Nanobody mutations against an HTH hxlR-type domain-containing protein

The target was an HTH hxlR-type domain-containing protein from the Bacteroidota/Chlorobiota group: MENNLNPAHCPAMDTIALIGGRWKVVILHVLSKHARRFGEISVRVPSISRKVLTEQLKELEADGLISRKQYNELPRKVEYALTEYGESLCPLLAYIAAWTKESVHTRLN

The starting nanobody, numbered sequentially like the target, was: QLQLVESGGGLVQAGGSMRLSCAASRNIVWYWVGWHRQAPGKQRELVAKIAVVRIKYADSVKGRFTISRDNTKNTVYLQMNSLKVEDTAVYYCAATDLIFGDEYWGQGTQVTVSS

Folding the sequences together gives this model.
Amino acid sequence: MENNLNPAHCPAMDTIALIGGRWKVVILHVLSKHARRFGEISVRVPSISRKVLTEQLKELEADGLISRKQYNELPRKVEYALTEYGESLCPLLAYIAAWTKESVHTRLN
Amino acid sequence: QLQLVESGGGLVQAGGSMRLSCAASRNIVWYWVGWHRQAPGKQRELVAKIAVVRIKYADSVKGRFTISRDNTKNTVYLQMNSLKVEDTAVYYCAATDLIFGDEYWGQGTQVTVSS
């Protein structure tokens, strides 16, 4: 049961915390196309360092938005993919992106 | 990558109706998807497009054309009513990625409106 005396406890704030920062939405978008290895994500997210990408992927995994799958044998193959929970977030993120582009365009023109 | 296949074009008499379909090879939630047309000797022009929350129409088709989508089939439809001879063109499905701006185009389908 939530503490009714905590005015900062807002479900929308919890969602913002899951996707906050400059990288997570783009990473989720990249993974919505199909599962990808670290290097495949890295080349598709401009200007992200390997250290930062590692940190972002760990946070997304810890929050349950992506999963990390290690395949056996051969060279080690590790892929990242959206979980079902992560997939359910994509329509919301697309909504935000579409709204933002339209609002900025309308106000500036 | 994203592939778009148009269908539904053909010959129709003026005043008639026709529905175009654009089937996408994957989920279209992250895209503006819409229709452009090119008549002989003219530049390609936007007809209609749809994203999660927005629909946009060219002035020349407002009230006559309706764009819609079915996300379960990854398909966008253009219902064209009260067709005029000047609607004759090749109609292209196009999609623009909301994040990176990449564009994808179909091969086009001919619509011919006879008087």
């Amino acid at each position: 049961m939530e503490n009714n005396l905590n005015p900062a406890h807002c479900p929308a704030m919890d969602t913002i915390a899951l996707i906050g920062g400059r990288w997570k939405v783009v990473i989720l978008h990249v993974l919505s196309k199909h599962a990808r290895r670290f290097g495949e994500i890295s080349v598709r997210v401009p200007s992200i360092s390997r250290k930062v990408l590692t940190e972002q992927l760990k946070e997304l995994e810890a929050d349950g938005l992506i999963s990390r799958k290690q395949y056996n044998e051969l060279p080690r193959k590790v892929e990242y993919a959206l979980t079902e929970y992560g997939e359910s977030l994509c329509p919301l993120l697309a909504y935000i992106a579409a709204w933002t582009k339209e609002s900025v365009h309308t106000r500036l023109n | 990558q994203l592939q778009l296949v148009e269908s539904g074009g053909g010959l129709v008499q003026a005043g008639g109706s026709m529905r175009l379909s654009c089937a996408a090879s994957r989920n279209i939630v992250w895209y503006w998807v819409g229709w452009h047309r090119q008549a002989p000797g003219k530049q390609r022009e936007l007809v209609a497009k749809i994203a999660v929350v927005r629909i946009k129409y060219a002035d020349s088709v407002k009230g006559r054309f309706t764009i819609s989508r079915d996300n379960t089939k990854n398909t966008v439809y253009l219902q064209m009513n009260s067709l005029k001879v000047e609607d004759t063109a090749v109609y292209y499905c196009a999609a623009t990625d909301l994040i990176f701006g990449d564009e994808y185009w179909g091969q086009g389908t001919q619509v011919t409106v006879s008087s």

All structures and outcomes described here were computed predictions rather than measurements.

The predicted interaction between the target and the L98F variant suffered. Leu98, in the binder's CDR3, had rested against Ala94 and Ala98 on a target helix, whereas Phe98 could not be placed reliably. Alanines let a neighboring chain come very close, so there may have been too little room for a rigid ring. The starting design remained the current lead.

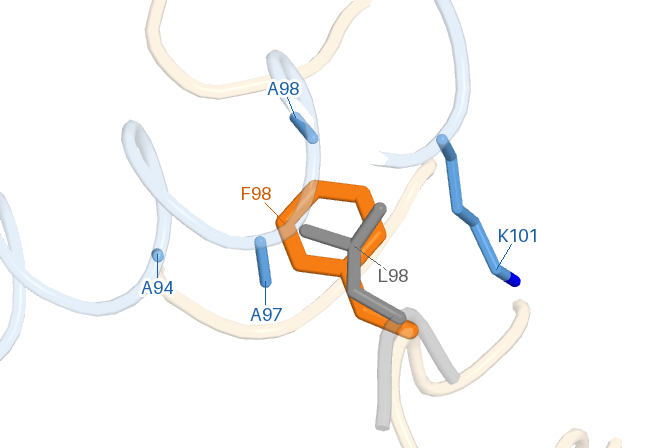
L98F near target Ala94, Ala97, Ala98 and Lys101, with the old side chain in gray, the new one in orange and target residues in blue. Here and below, any dashes link polar atoms that lie close in one sampled model; the text follows the consensus of the predictions, so the two can differ.

Where I99W was made, the binder's predicted affinity slipped. Ile99 in CDR3 had lain against target His29, and the model gave no dependable position for the tryptophan. A much larger side chain may have crowded the loop at that spot. Ile99 was kept.

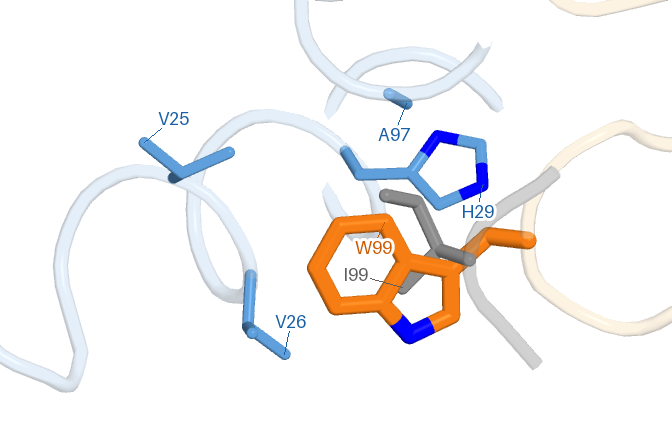
I99W with target Val25, Val26, His29 and Ala97.

The prediction for W30M was that binding went down. Trp30 in CDR1 had touched target His29, Ser32, Cys90, Leu93 and Ala94 and formed a hydrogen bond to Ser32, spanning two helical stretches. The placement of Met30 was uncertain. Methionine is hydrophobic too, but it lacks the broad ring and the hydrogen-bond donor that probably suited this site. The mutation was dropped.

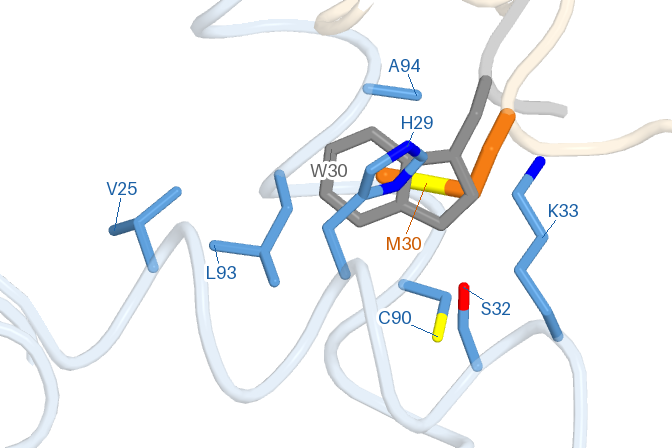
W30M among target His29, Ser32, Cys90, Leu93 and Ala94.

The predicted effect of V53T was that binding got stronger. Val53 in CDR2 had packed against target Tyr95, while Thr53 only grazed it. Threonine has nearly the shape of valine, with a hydroxyl in place of one methyl, and may have been more comfortable at a partly exposed edge. The contacts alone did not explain the gain. This variant became the current lead.

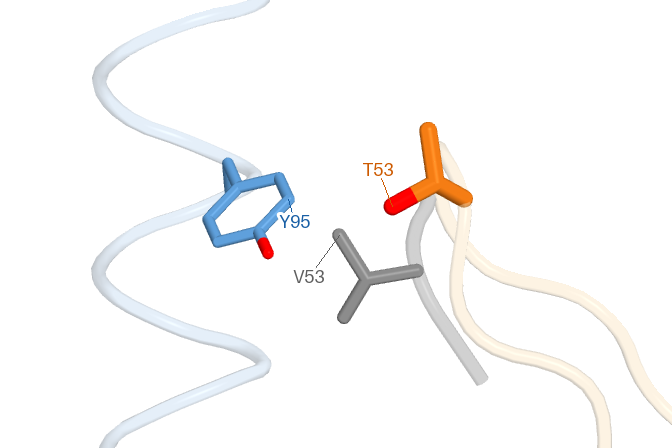
V53T beside target Tyr95.

With V29I added to that lead, the modelled interaction was essentially unaffected. Val29 in CDR1 had contacted target Cys90 and Pro91, and Ile29 contacted only Pro91. Either branched hydrophobic residue seemed acceptable here, with no evident use for the extra carbon. The current lead kept Val29.

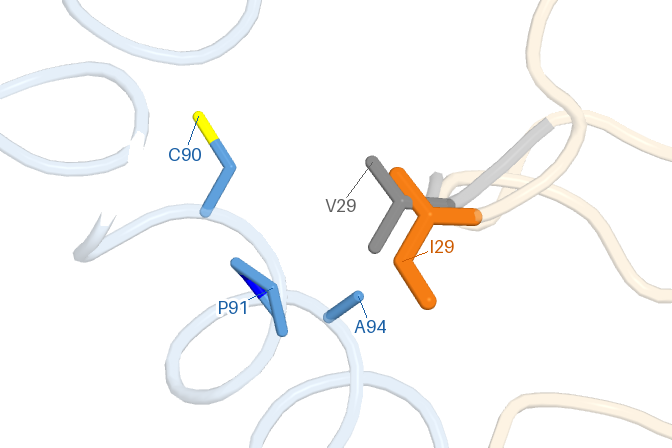
V29I with target Cys90, Pro91 and Ala94.

Where V52I and F100Y were made together, computed affinity fell. Val52 in CDR2 had sat against target Ala94 and Tyr95, and Phe100 in CDR3 against target Val26, His29 and Val30. Neither replacement could be positioned with confidence. Extra bulk against the helix or a hydroxyl near the two target valines could each have been unfavorable, but the effects could not be separated. Neither mutation was carried forward.

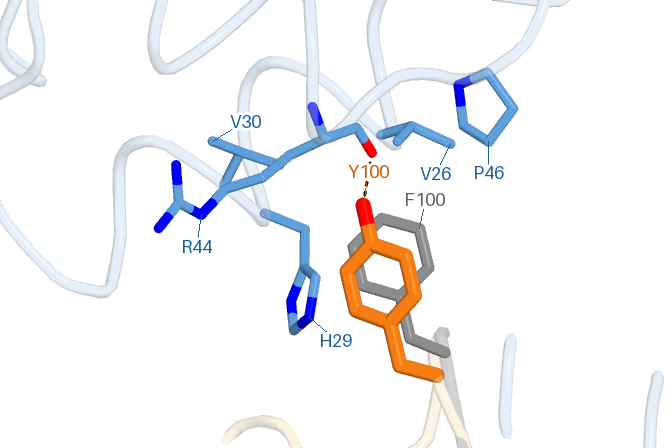
F100Y with target Val26, His29, Val30, Arg44 and Pro46.

For W30Q, the call was that predicted binding went sharply down. In the current lead, Trp30 lay against target His29, Cys90, Leu93 and Ala94 and hydrogen-bonded to Ser32. No reliable arrangement emerged for Gln30. Glutamine can donate a hydrogen bond but offers little nonpolar surface, so this result and the methionine result together suggested that the site needed a large hydrophobic face. Trp30 stayed.

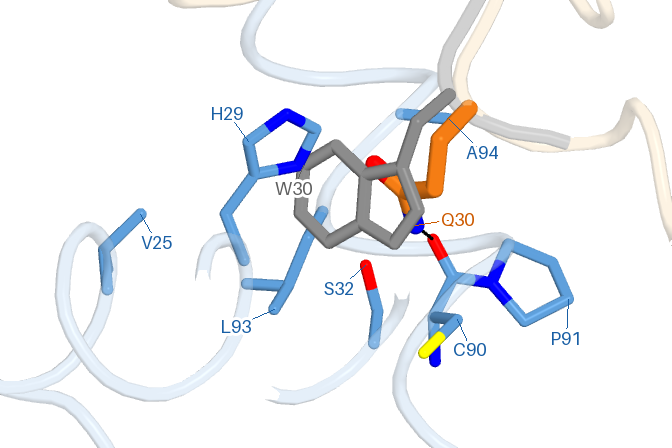
W30Q among target His29, Ser32, Cys90, Leu93 and Ala94.

The expected effect of Y31W with D97N was that binding got much weaker. Tyr31 in CDR1 had hydrogen-bonded to target Lys33, while Asp97 in CDR3 had formed a salt bridge with that lysine and a hydrogen bond to target His29. The new contacts were uncertain. The pair removed both a hydroxyl and a negative charge from around the lysine, which plausibly broke up a polar network, although neither mutation could be blamed individually. Both were discarded.

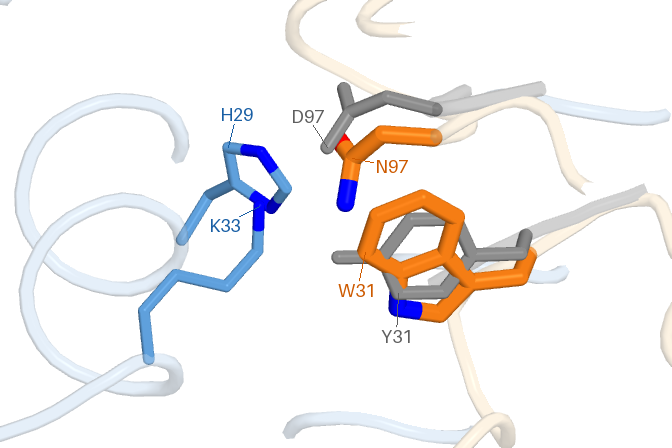
D97N and Y31W, laid onto the earlier design's pose, with target His29 and Lys33.

In the variant carrying R26T and W30Y, the predicted interaction suffered badly. Arg26 in CDR1 had donated a hydrogen bond to the backbone of target Lys33, and the binder's Trp30 had bridged target His29 and Ser32 to Cys90, Leu93 and Ala94. The model could not settle where either new side chain went. The loss fitted the earlier results at binder position 30, since tyrosine has a smaller ring and a differently placed donor, but R26T may also have contributed. The current lead was unchanged.

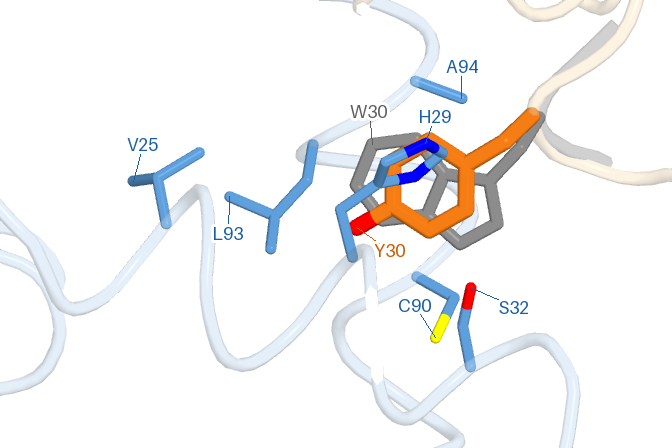
W30Y among target His29, Ser32, Cys90, Leu93 and Ala94.

Where I28T and G101D were introduced, the binder's predicted affinity climbed. Position 28 in CDR1 made no consistent contact with the target as either isoleucine or threonine. Gly101 in CDR3 had made none either, but Asp101 formed a salt bridge with target Lys101. That new charge pair was the most visible explanation, though the mutations were not tested apart and an indirect effect of Thr28 remained possible. Both joined V53T in the current lead.

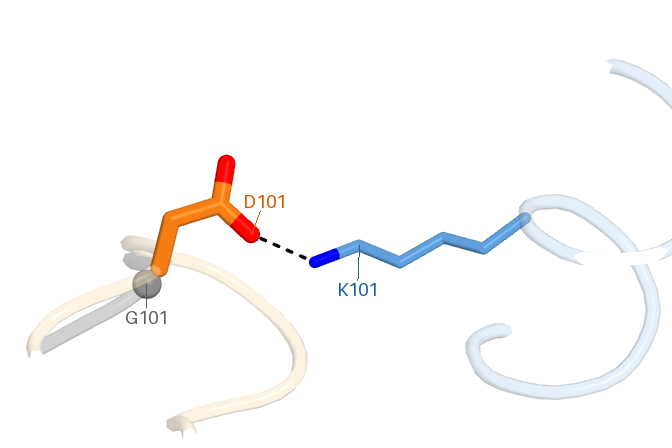
G101D beside target Lys101.

The prediction for F100I was that binding stayed about flat. The binder's Phe100 had covered target Val26, His29 and Val30, while Ile100 reached only His29. Three other binder residues also lost packing: Trp30 with target Val25, Tyr31 with target Lys33, and Leu98 with target Ala97. The thinner contacts did not account for the level outcome, which suggested that an aromatic ring was not essential at this position. Phe100 was retained.

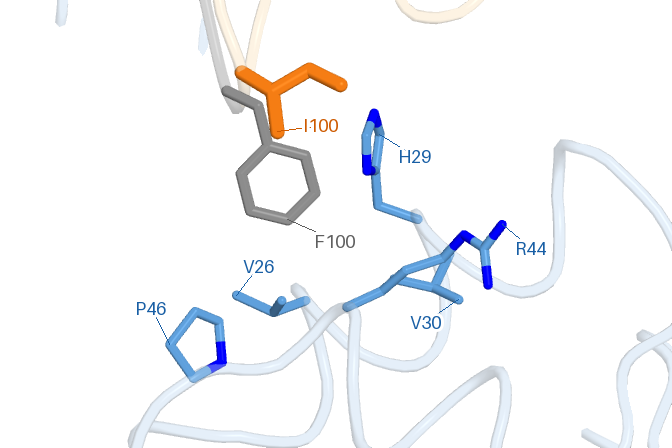
F100I with target Val26, His29, Val30, Arg44 and Pro46.

The predicted effect of L98W was that binding got far weaker. In the current lead, Leu98 fitted against target Ala94, Ala97 and Ala98 and made a backbone hydrogen bond to target Lys101. Trp98 had no trustworthy placement. As with phenylalanine, a large flat side chain seemed a poor match for this close approach to the helix. Leu98 stayed.

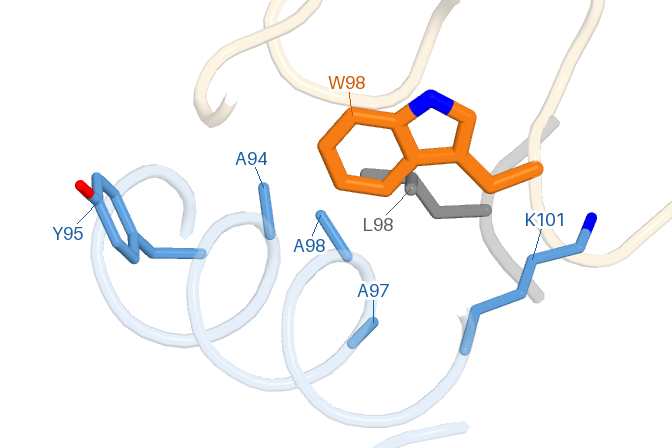
L98W with target Ala94, Tyr95, Ala97, Ala98 and Lys101.

The modelled interaction between the target and the R54I variant benefited greatly. Arg54 in CDR2 had formed a salt bridge with target Glu102 in the starting design, but in the current lead it lay against target Tyr95, Ala98 and Trp99. Ile54 touched the same three residues. That largely nonpolar patch probably preferred a compact hydrocarbon to a flexible side chain whose charge was costly to shield from water. Elsewhere, packing against target Lys33 passed from the binder's Tyr31 to its Arg26. This variant became the current lead.

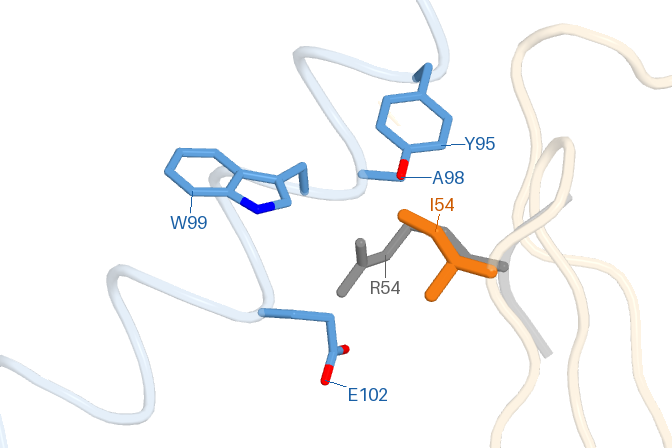
R54I with target Tyr95, Ala98, Trp99 and Glu102.

Where R26Y was made, computed affinity was roughly preserved. The binder's Arg26 had leaned on target Lys33, bringing two positive charges close together. Tyr26 kept the contact without the charge. Since this brought no clear gain, the repulsion was perhaps mild or screened by solvent. The current lead kept Arg26.

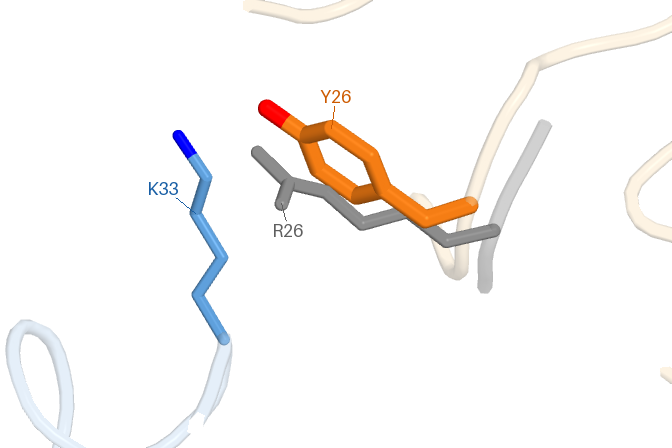
R26Y beside target Lys33.

For K56N, the call was that predicted binding held about level. Lys56 in CDR2 had packed against target Glu102 and formed a salt bridge with it, and Asn56 made a hydrogen bond to it instead. The binder's Val29 also lost its contact with target Cys90. A neutral polar partner appeared sufficient at this position, but it offered no advantage, and Lys56 was retained.

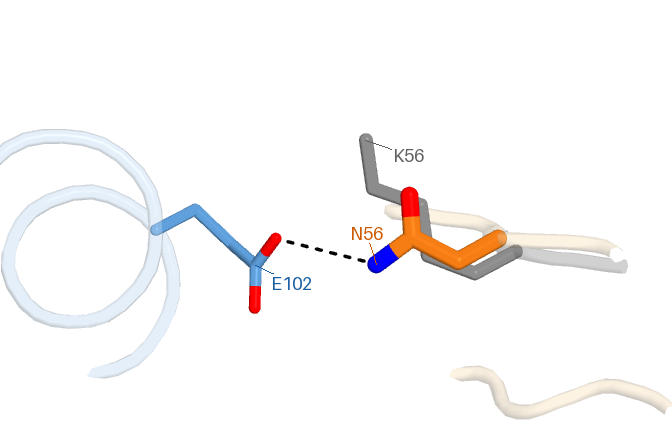
K56N beside target Glu102.

The expected effect of L98Y was that binding got much weaker. The binder's Tyr98 still lay against target Ala94, Ala97 and Ala98, but the backbone hydrogen bond that Leu98 had made to target Lys101 was gone. The ring may have held CDR3 slightly away from the helix, so that it touched the same residues with a poorer fit. The mutation was dropped.

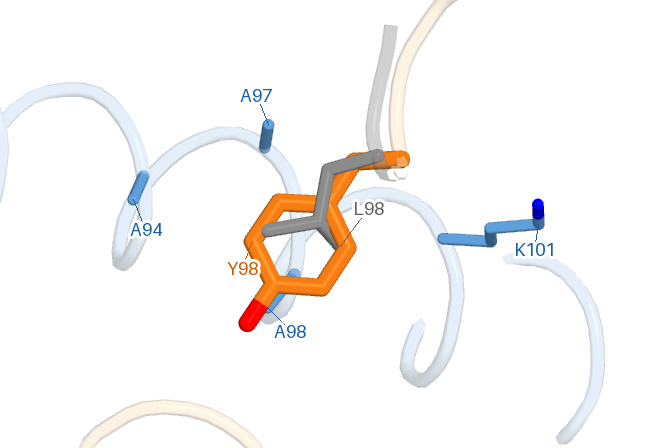
L98Y with target Ala94, Ala97, Ala98 and Lys101.

When L98F was tried again, now on the current lead, the predicted interaction suffered heavily. The binder's Phe98 contacted the same three target alanines as leucine but lacked the backbone hydrogen bond to target Lys101. The binder's Phe100 also lost target Val26, while its Tyr31 gained packing against target Lys33. Because phenylalanine has no hydroxyl, the trouble shared by the aromatic replacements was more likely size and shape than polarity. Leu98 was kept.

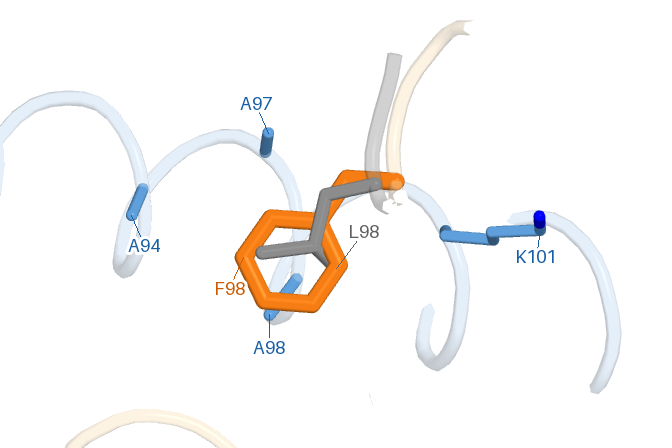
L98F with target Ala94, Ala97, Ala98 and Lys101.

Where Y31T was made, the binder's predicted affinity slipped. Its Tyr31 had hydrogen-bonded to target Lys33, whereas Thr31 made no lasting contact with the target. The binder's Val29 also lost touch with target Cys90. Threonine carries a hydroxyl too, but was probably too short to bring it to the lysine. Tyr31 stayed.

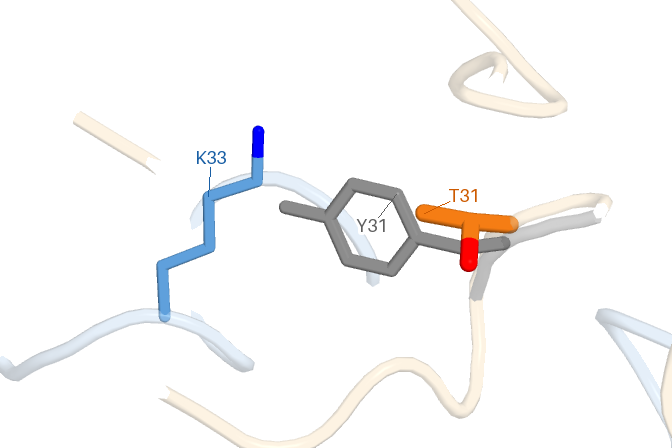
Y31T beside target Lys33.

The best design overall carried I28T, V53T, R54I and G101D. It was predicted to bind far better than the starting nanobody, with moderate confidence in the modelled interface.

Its sequence was: QLQLVESGGGLVQAGGSMRLSCAASRNTVWYWVGWHRQAPGKQRELVAKIAVTIIKYADSVKGRFTISRDNTKNTVYLQMNSLKVEDTAVYYCAATDLIFDDEYWGQGTQVTVSS

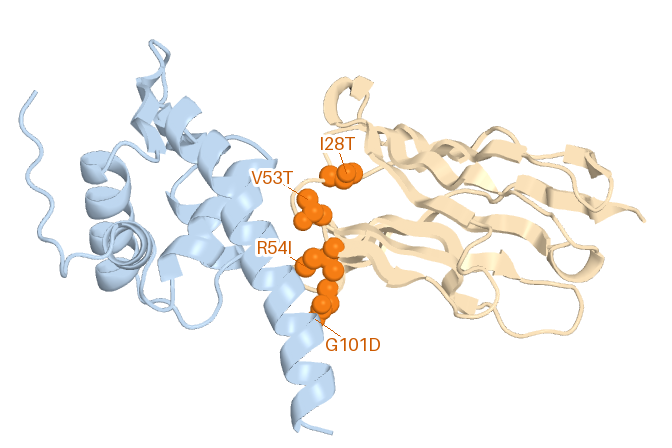
The whole final complex, with the target in pale blue, the binder in pale orange and the side chains that differ from the start as orange spheres.

Taken together, the predictions favored a binder with well-fitted hydrophobic side chains against the target's helices. They favored tryptophan at binder position 30, reaching from target His29 and Ser32 to Cys90, Leu93 and Ala94, and leucine at binder position 98, against target Ala94, Ala97 and Ala98. At binder position 54, facing target Tyr95, Ala98 and Trp99, isoleucine was strongly preferred to arginine. Next to it, threonine did better than valine at position 53.

Around that core, the predictions favored polar partners for the target's charged residues. The binder's Tyr31 and Asp97 met target Lys33, and its Asp101 met target Lys101, although each aspartate was tested only alongside another mutation. The binder's Lys49 and Lys56 paired with target Glu102. Binder positions 26, 29, 56 and 100 each tolerated a replacement without gaining from it. The changes to avoid, by these predictions, were aromatic rings at binder position 98, tryptophan at 99, smaller substitutes for Trp30, and a side chain at 31 too short to reach target Lys33.